An arginine in a loop of the target, the Fur-regulated basic protein FbpA from Bacillaceae, was the most distinctive residue of the site: the starting antibody Fv surrounded it with acidic, polar and aromatic side chains.

Target sequence: MNLSPTRLTAGVEERRQHLIHKLWTMGYSEDRVGKQTEDMTLTELEQIHINLKCKFSSQMEVNLED

Starting Fv: VH: QVQLVESGGGVVRPGRSLRLSCAASGFTFSNKNMNWVRQAPGKGLEWVAYIQAPGSQKYYRDSVKGRFTISRDDSKNTLYLQMNSLRTEDTAVYYCARTAFFMEPSGTISLEMDVWGLGTTVTVSS VL: DIVMTQSPLSLSVTPGEPASISCRSSQSVQLSDGSSALDWYLQKPGHSPQLLIYLASNRASGVPDRFSGSGSGTEYTLKISRVEAEDVGVYYCMQNRHFPYTFGQGTKLEIK

This is the structural model for those sequences.
Amino acid sequence: MNLSPTRLTAGVEERRQHLIHKLWTMGYSEDRVGKQTEDMTLTELEQIHINLKCKFSSQMEVNLED
Amino acid sequence: QVQLVESGGGVVRPGRSLRLSCAASGFTFSNKNMNWVRQAPGKGLEWVAYIQAPGSQKYYRDSVKGRFTISRDDSKNTLYLQMNSLRTEDTAVYYCARTAFFMEPSGTISLEMDVWGLGTTVTVSS
Amino acid sequence: DIVMTQSPLSLSVTPGEPASISCRSSQSVQLSDGSSALDWYLQKPGHSPQLLIYLASNRASGVPDRFSGSGSGTEYTLKISRVEAEDVGVYYCMQNRHFPYTFGQGTKLEIK
């Protein structure tokens, strides 16, 4: 039994908005050619999020003396 | 006309404080990651600090940790460097620089400094 | 800290001739996808630094195609196929693989 397309679309949109916000808090809002995160697919946003986490996993420490 | 302009440099005695400012114009500052880089007279470039937008994550070179604080005020499009307990080895021209923060098609995250300010001179001497 | 070592530290070139600057890192700055967290900057006399090359081999906007970067692992090279008078200045490599980010000592390029 398939879920209705409207319910699947709403779930995807909720996840998209979560990732858009998360990327904003990480300093990422557009790509090199100016495409905004609001215009990206869920797959694009997930790929960016994964790669940002990988790039900064060992280097995202807060400066303890600050 | 993308521009970064530093100010607040000067001549001070060791142990004193200075606050540098970097005024940004011509781009959306609030979503850009930023750096401070310094250059001692006759010497090469030395990275000092990095701040991510929106400003909660900060990184420093070891020699300035605990003395310098990088910060930003996005409502004023301004980056700051608070420099406390200044030493003679802190004497340098200080540049602010914008990070080009993008994912390339390969998945690699770029961090190049694509826009630099004009620099402001800090001299720490007795 | 990753130490970046440039050679030569000074280079004098006849206009129209090629130039090559090497940069060696104390640890690999290469990423798993084969790209490298290695940039090149030029500081012309009396000016702020400007970006030339990012991720080892990509030219920044407005940089002439006579500039090229290459390398992998711990060894990187900036090449200028035909040096022009406007290329005078100090060239720096920089790694952004790991904090703290670090620059090479610089290579001063002069015209003979």
């Amino acid at each position: 039994m398939n879920l209705s397309p409207t319910r699947l679309t709403a779930g995807v949109e909720e996840r998209r908005q979560h990732l858009i916000h998360k990327l904003w808090t990480m300093g990422y809002s557009e790509d090199r050619v100016g495409k905004q995160t609001e215009d990206m697919t869920l797959t694009e946003l997930e790929q960016i999020h994964i790669n940002l986490k990988c790039k900064f996993s060992s280097q995202m420490e807060v400066n303890l003396e600050d | 006309q993308v521009q970064l302009v530093e100010s607040g440099g000067g001549v001070v005695r060791p142990g004193r404080s200075l606050r540098l400012s970097c005024a940004a114009s011509g781009f959306t500052f609030s979503n850009k990651n930023m750096n401070w880089v310094r250059q001692a007279p006759g010497k090469g470039l030395e990275w000092v600090a990095y701040i991510q937008a929106p400003g909660s994550q900060k990184y420093y070179r070891d020699s300035v940790k605990g003395r310098f604080t990088i910060s930003r005020d996005d409502s004023k499009n301004t980056l700051y460097l608070q420099m406390n307990s200044l030493r003679t080895e802190d004497t340098a021209v200080y540049y602010c620089a914008r990070t080009a923060f993008f994912m390339e098609p390969s998945g690699t995250i770029s961090l190049e400094m694509d826009v630099w300010g004009l620099g402001t001179t800090v001299t720490v001497s007795s | 800290d990753i130490v970046m070592t440039q050679s030569p530290l000074s280079l004098s070139v006849t206009p129209g001739e090629p130039a090559s600057i090497s940069c060696r890192s104390s640890q690999s700055v290469q990423l798993s996808d084969g790209s490298s967290a290695l940039d090149w900057y030029l500081q012309k006399p009396g000016h702020s630094p400007q970006l030339l090359i990012y991720l080892a081999s990509n030219r920044a906007s407005g940089v002439p195609d006579r500039f090229s970067g290459s390398g992998s692992g711990t060894e990187y090279t900036l090449k200028i196929s035909r040096v022009e008078a406007e290329d005078v200045g100090v060239y720096y490599c920089m790694q952004n693989r790991h904090f703290p980010y670090t620059f090479g000592q610089g290579t001063k390029l002069e015209i003979k």

All structures and all effects on binding were computed, not measured. Numbering runs sequentially along each chain; binder residues are marked VH or VL, and unmarked numbered residues belong to FbpA. Each candidate was compared with the template, the best design up to that point.

## Candidate 1: VH 31

Mutating VH asparagine 31 to leucine, in CDR-H1, was predicted to make little difference to binding. The asparagine had touched Ser29 and hydrogen-bonded to it. Leucine lost the bond but lay against both Ser29 and Trp24, while VH Asn33 and VH Gln52 gained hydrogen bonds to the Met26 backbone. These changes may have balanced out, and the template was kept.

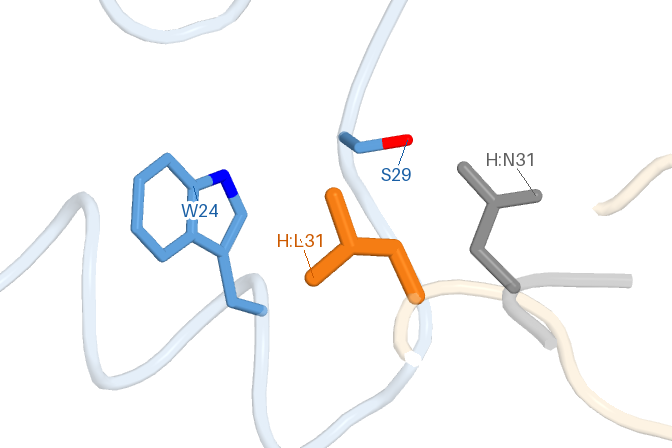
VH asparagine 31 to leucine beside Trp24 and Ser29, with the old side chain gray, the new one orange and target residues blue. Here and below, any dashes link polar atoms that lie close in one sampled model; a bond that most other predictions lack is treated as absent in the text.

## Candidate 2: VH 109

In the modelling, VH isoleucine 109 to leucine, in CDR-H3, appeared to compromise binding. Isoleucine had rested on Asn51, Leu52 and Lys55 along a helix. The variant could not be placed reliably, so a preference for isoleucine's branching is only an inference.

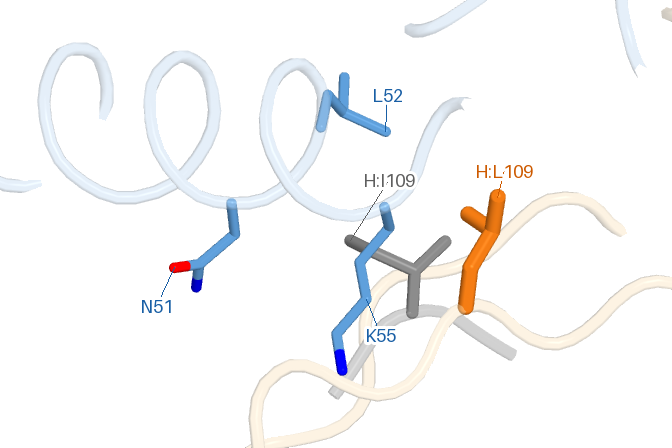
VH isoleucine 109 to leucine, with Asn51, Leu52 and Lys55.

## Candidate 3: VH 31 and 59

The variant combining VH asparagine 31 to threonine with VH tyrosine 59 to lysine was predicted to lower affinity. The asparagine had bonded to Ser29, and the CDR-H2 tyrosine had lain against Met60. Lysine may be a poorer partner for methionine than an aromatic ring, but the new geometry was uncertain and neither mutation was tested alone.

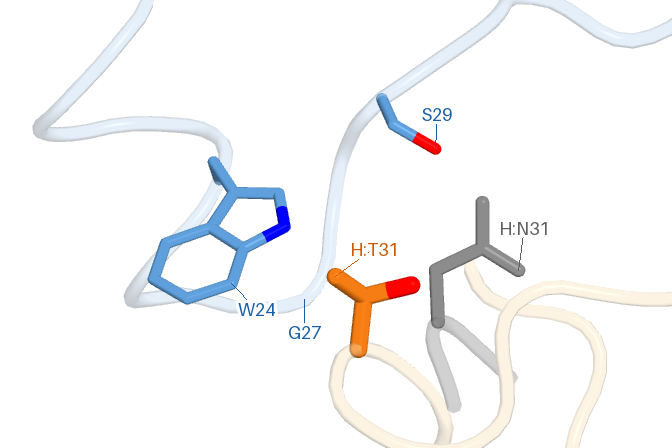
VH asparagine 31 to threonine, with Trp24, Gly27 and Ser29.

## Candidate 4: VH 31 and 111

With VH asparagine 31 to histidine and VH leucine 111 to methionine, the computed hold on FbpA was firmer than the template's. Histidine gave up the hydrogen bond to Ser29 and sat against both it and Trp24. In CDR-H3, the longer, more flexible methionine kept leucine's contact with Lys55 and also reached Gln59.

Elsewhere, VH Asn33 bonded to the Met26 backbone, the VH Gly107 backbone bonded to Asn51, and VL Tyr101 met Gln59, although VH Met103 lost its backbone bond to Tyr28. Broader packing may explain the gain, which could not be assigned to either mutation. Both were carried forward.

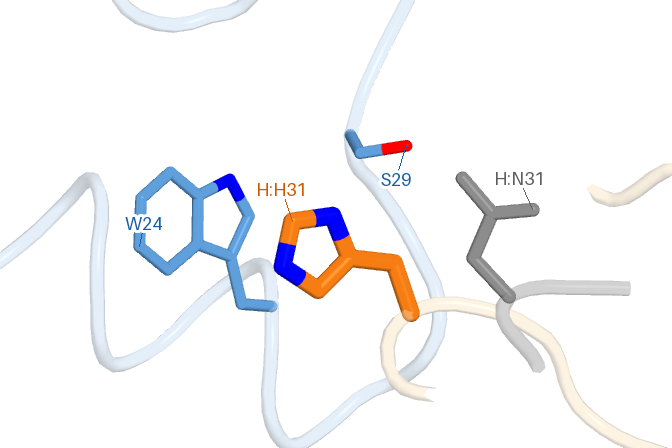
VH asparagine 31 to histidine, with Trp24 and Ser29.

## Candidate 5: VH 53 and 102

In the variant carrying VH alanine 53 to threonine and VH phenylalanine 102 to tryptophan, the predicted hold was far weaker. The CDR-H2 alanine had just grazed the stretch from Trp24 to Gly27, while the CDR-H3 phenylalanine had covered Glu30, Asp31 and Arg32. Both replacements were bulkier, so crowding was plausible, but no trustworthy structure emerged to show it.

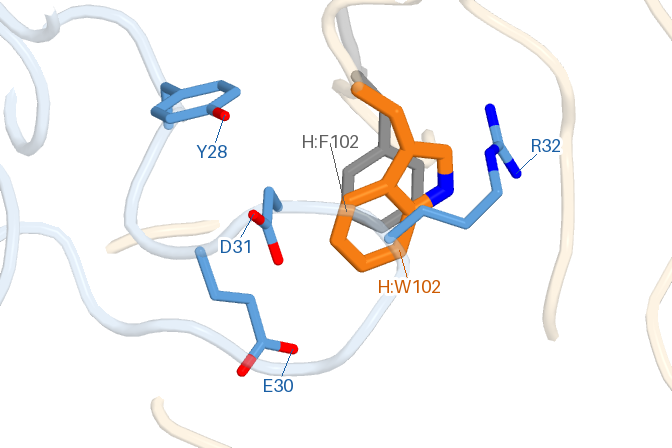
VH phenylalanine 102 to tryptophan, with Tyr28, Glu30, Asp31 and Arg32.

## Candidate 6: VH 30 and 104

Together, VH serine 30 to glycine and VH glutamate 104 to serine were expected to weaken binding. VH Ser30 had only brushed Trp24, whereas VH Glu104 in CDR-H3 had formed a salt bridge with Arg32; neither replacement kept a stable contact. VH Gly107 and VH Ile109 also lost Asn51, and VH Met111 shifted from Gln59 to Met60. The missing charge pair seemed the likelier cause, though it was not isolated.

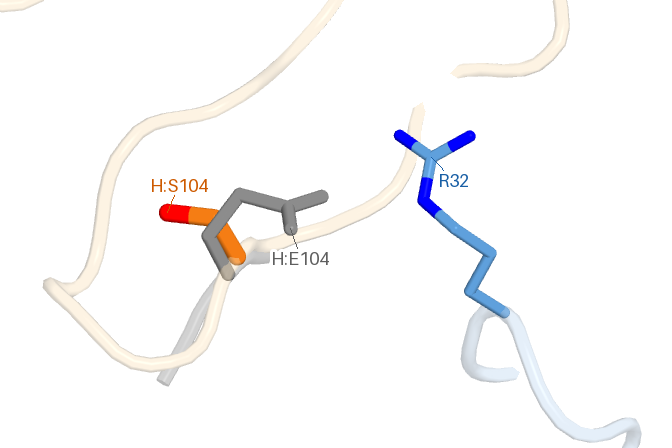
VH glutamate 104 to serine, with Arg32.

## Candidate 7: VH 101

In the modelling, VH phenylalanine 101 to isoleucine appeared to boost binding greatly. This CDR-H3 ring had contacted Met26, Gly27 and Leu52. Isoleucine kept Gly27 and exchanged the others for Phe56, which VH Met111 now touched as well. A smaller, branched hydrophobe may have fitted better between the target's loop and helix. This candidate became the template.

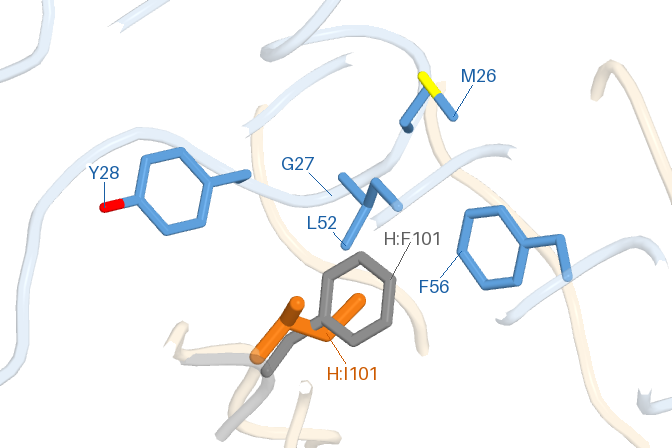
VH phenylalanine 101 to isoleucine, with Met26, Gly27, Tyr28, Leu52 and Phe56.

## Candidate 8: VL 37

VL alanine 37 to aspartate, in CDR-L1, was predicted to preserve affinity. Alanine had scarcely reached Lys55, whereas aspartate formed a salt bridge with it. The VH Ile109 backbone also bonded to Lys55, but VL Arg97 lost its bond to the Ser58 backbone. The cost of stripping water from the charges may have offset their attraction.

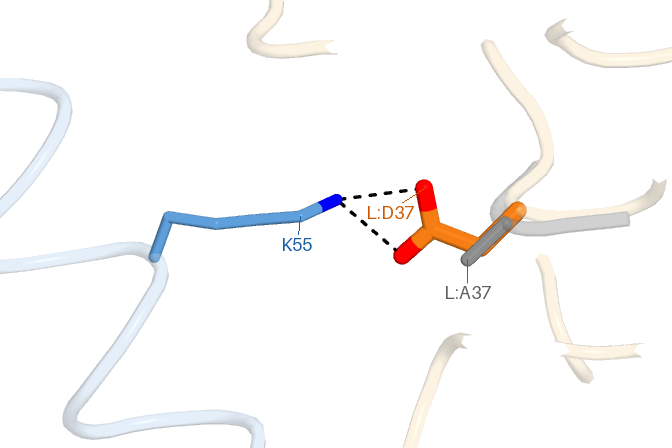
VL alanine 37 to aspartate, with Lys55.

## Candidate 9: VL 27

Against the template, VL glutamine 27 to histidine gave a computed hold that was neither firmer nor looser. The CDR-L1 glutamine had skimmed Asn63 and Leu64, and histidine settled against Glu65. Contact so near the end of the target chain probably contributed little.

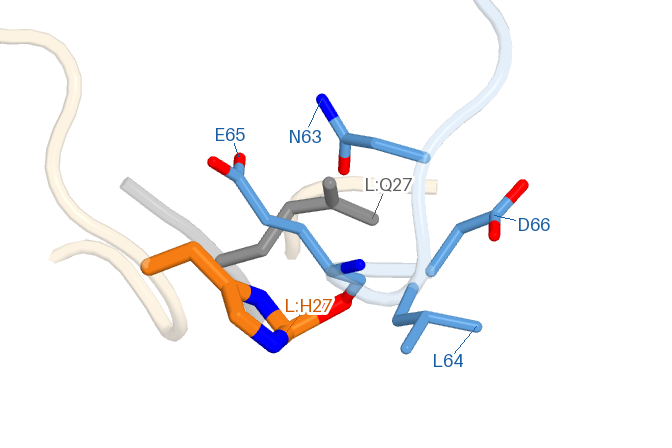
VL glutamine 27 to histidine, with Asn63, Leu64, Glu65 and Asp66.

## Candidate 10: VH 31

After mutation of VH histidine 31 to arginine, the modelled hold was essentially unchanged. Arginine retained the contacts with Trp24 and Ser29 and added a salt bridge to Glu38, while VH Gln52 lost its bond to the Thr25 backbone. That loss, or the cost of ordering a long side chain, may have cancelled any benefit. Histidine stayed.

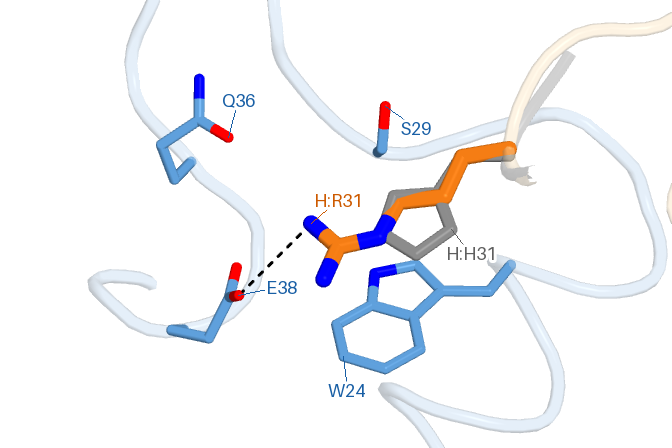
VH histidine 31 to arginine, with Trp24, Ser29, Gln36 and Glu38.

## Candidate 11: VL 96 and 98

VL asparagine 96 to histidine with VL histidine 98 to leucine, both in CDR-L3, was predicted to leave binding much the same. VL 96 kept its backbone bond to Gln59 and gained a hydrogen bond to Lys55. VL 98 traded its Glu61 packing and its bonds to the Ser58 and Glu61 backbones for contact with Gln59, and VH Gln52 lost its Thr25 bond. Gains and losses apparently evened out.

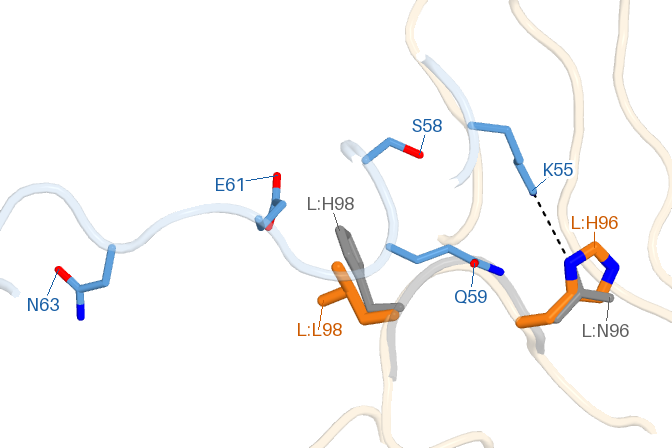
VL asparagine 96 to histidine and VL histidine 98 to leucine, with Lys55, Ser58, Gln59, Glu61 and Asn63.

## Candidate 12: VL 37

VL alanine 37 to glutamate appeared neutral in the modelling. Where alanine had hardly met Lys55, glutamate lay against it and formed a salt bridge, and VL His98 gained contact with Val62. As with aspartate, pairing this lysine brought no clear predicted advantage, so alanine remained.

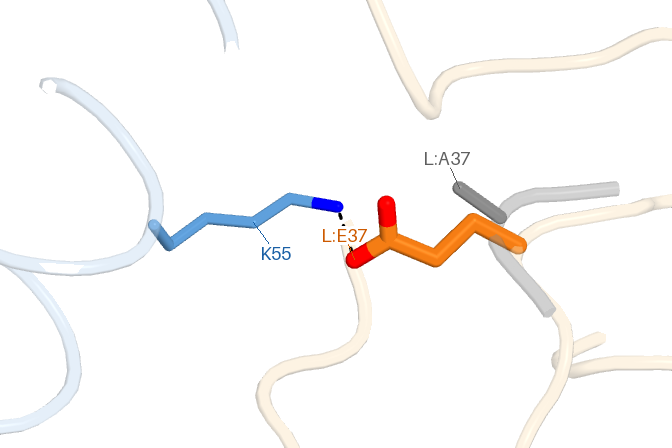
VL alanine 37 to glutamate, with Lys55.

## Candidate 13: VL 96 and 98

The pairing of VL asparagine 96 to alanine and VL histidine 98 to asparagine was computed to be affinity-preserving. Alanine kept the bond to Gln59, which needed only its backbone. VL Asn98 lost histidine's hydrogen bonds and only grazed Ser58, Gln59 and Glu61. VH Tyr59 left Met60 and VL Tyr101 no longer packed against Gln59, but VH Ile101 reached Tyr28 and the VH Ile109 backbone bonded to Lys55, perhaps in compensation.

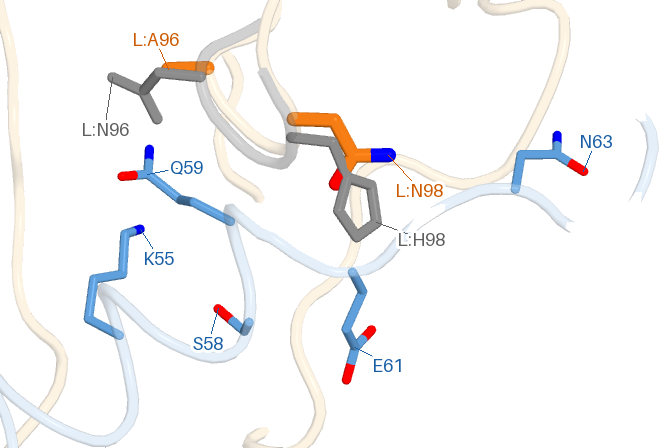
VL asparagine 96 to alanine and VL histidine 98 to asparagine, with Lys55, Ser58, Gln59, Glu61 and Asn63.

## Candidate 14: VH 110

Relative to the template, VH serine 110 to asparagine loosened the predicted hold. Both side chains hydrogen-bonded to Arg32 from CDR-H3, so the contacts did not explain the difference. The larger amide may have been harder to accommodate among the groups around the arginine.

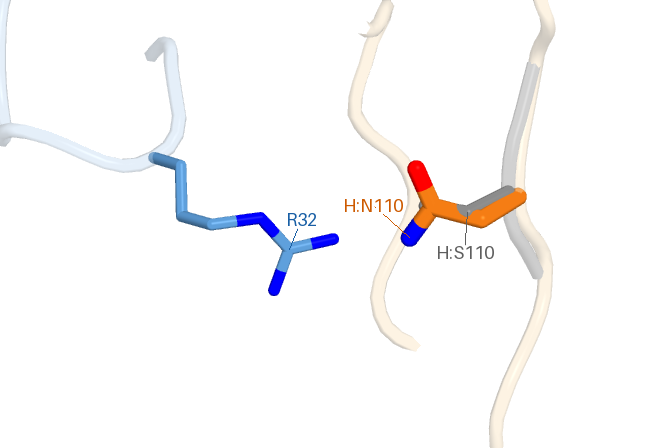
VH serine 110 to asparagine, with Arg32.

## Candidate 15: VL 30 and 98

With VL glutamine 30 to lysine and VL histidine 98 to lysine, the modelled hold was about the same. VL 30, in CDR-L1, had no lasting contact before or after. VL Lys98 lost histidine's bonds to the target backbone and merely skirted Ser58, Gln59 and Glu61 to Asn63, again suggesting that those bonds were dispensable. Neither mutation was retained.

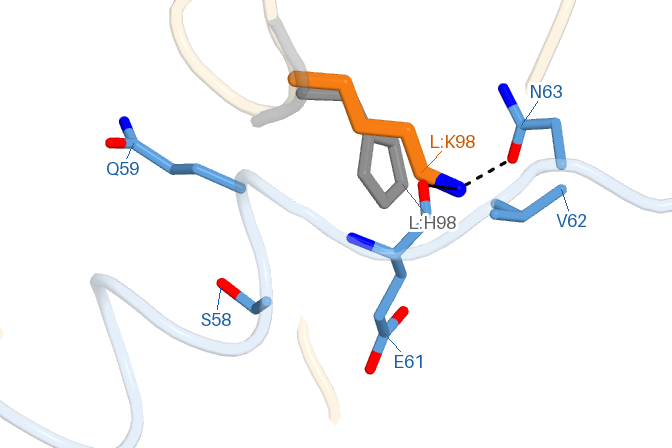
VL histidine 98 to lysine, with Ser58, Gln59, Glu61, Val62 and Asn63.

## The resulting design

Candidate 7 was the best overall and was predicted to bind far better than the starting Fv. It carried VH asparagine 31 to histidine, VH phenylalanine 101 to isoleucine and VH leucine 111 to methionine.

Final Fv: VH: QVQLVESGGGVVRPGRSLRLSCAASGFTFSHKNMNWVRQAPGKGLEWVAYIQAPGSQKYYRDSVKGRFTISRDDSKNTLYLQMNSLRTEDTAVYYCARTAIFMEPSGTISMEMDVWGLGTTVTVSS VL: DIVMTQSPLSLSVTPGEPASISCRSSQSVQLSDGSSALDWYLQKPGHSPQLLIYLASNRASGVPDRFSGSGSGTEYTLKISRVEAEDVGVYYCMQNRHFPYTFGQGTKLEIK

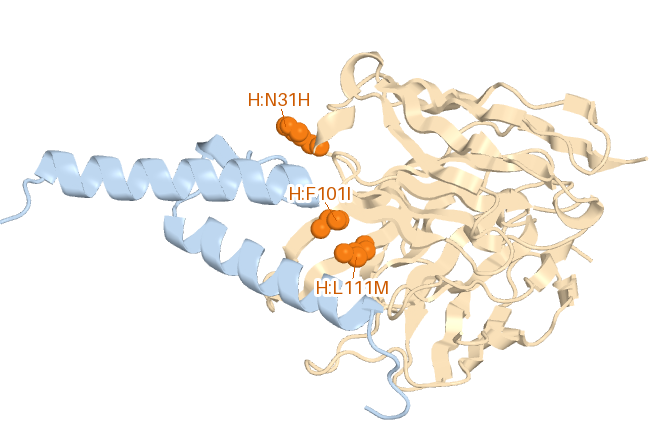
The final complex, with FbpA pale blue, the binder pale orange and side chains that differ from the start as orange spheres.

The predictions favored an interface carried by CDR-H3, with hydrophobic side chains facing the helix from Gln47 to Phe56. Isoleucine was much preferred to phenylalanine at VH 101 and preferred to leucine at VH 109, alongside VH Met103, which was never varied, and VH Met111. The latter was tested only together with histidine at VH 31, a tolerant position where leucine and arginine also reached Trp24. Around Arg32, the favored arrangement kept VH Phe102, the acidic VH Glu104 and VH Glu112, the small hydroxyl of VH Ser110, and VL Tyr54.

The predictions argued against asparagine at VH 110 and, on the evidence of paired mutations only, against enlarging VH 53 and 102, removing the charge at VH 104 or placing lysine at VH 59. Added salt bridges to Lys55 or Glu38 gave no clear gain, and the VL positions tested accepted varied side chains. What the predictions rewarded most clearly was side-chain shape within CDR-H3.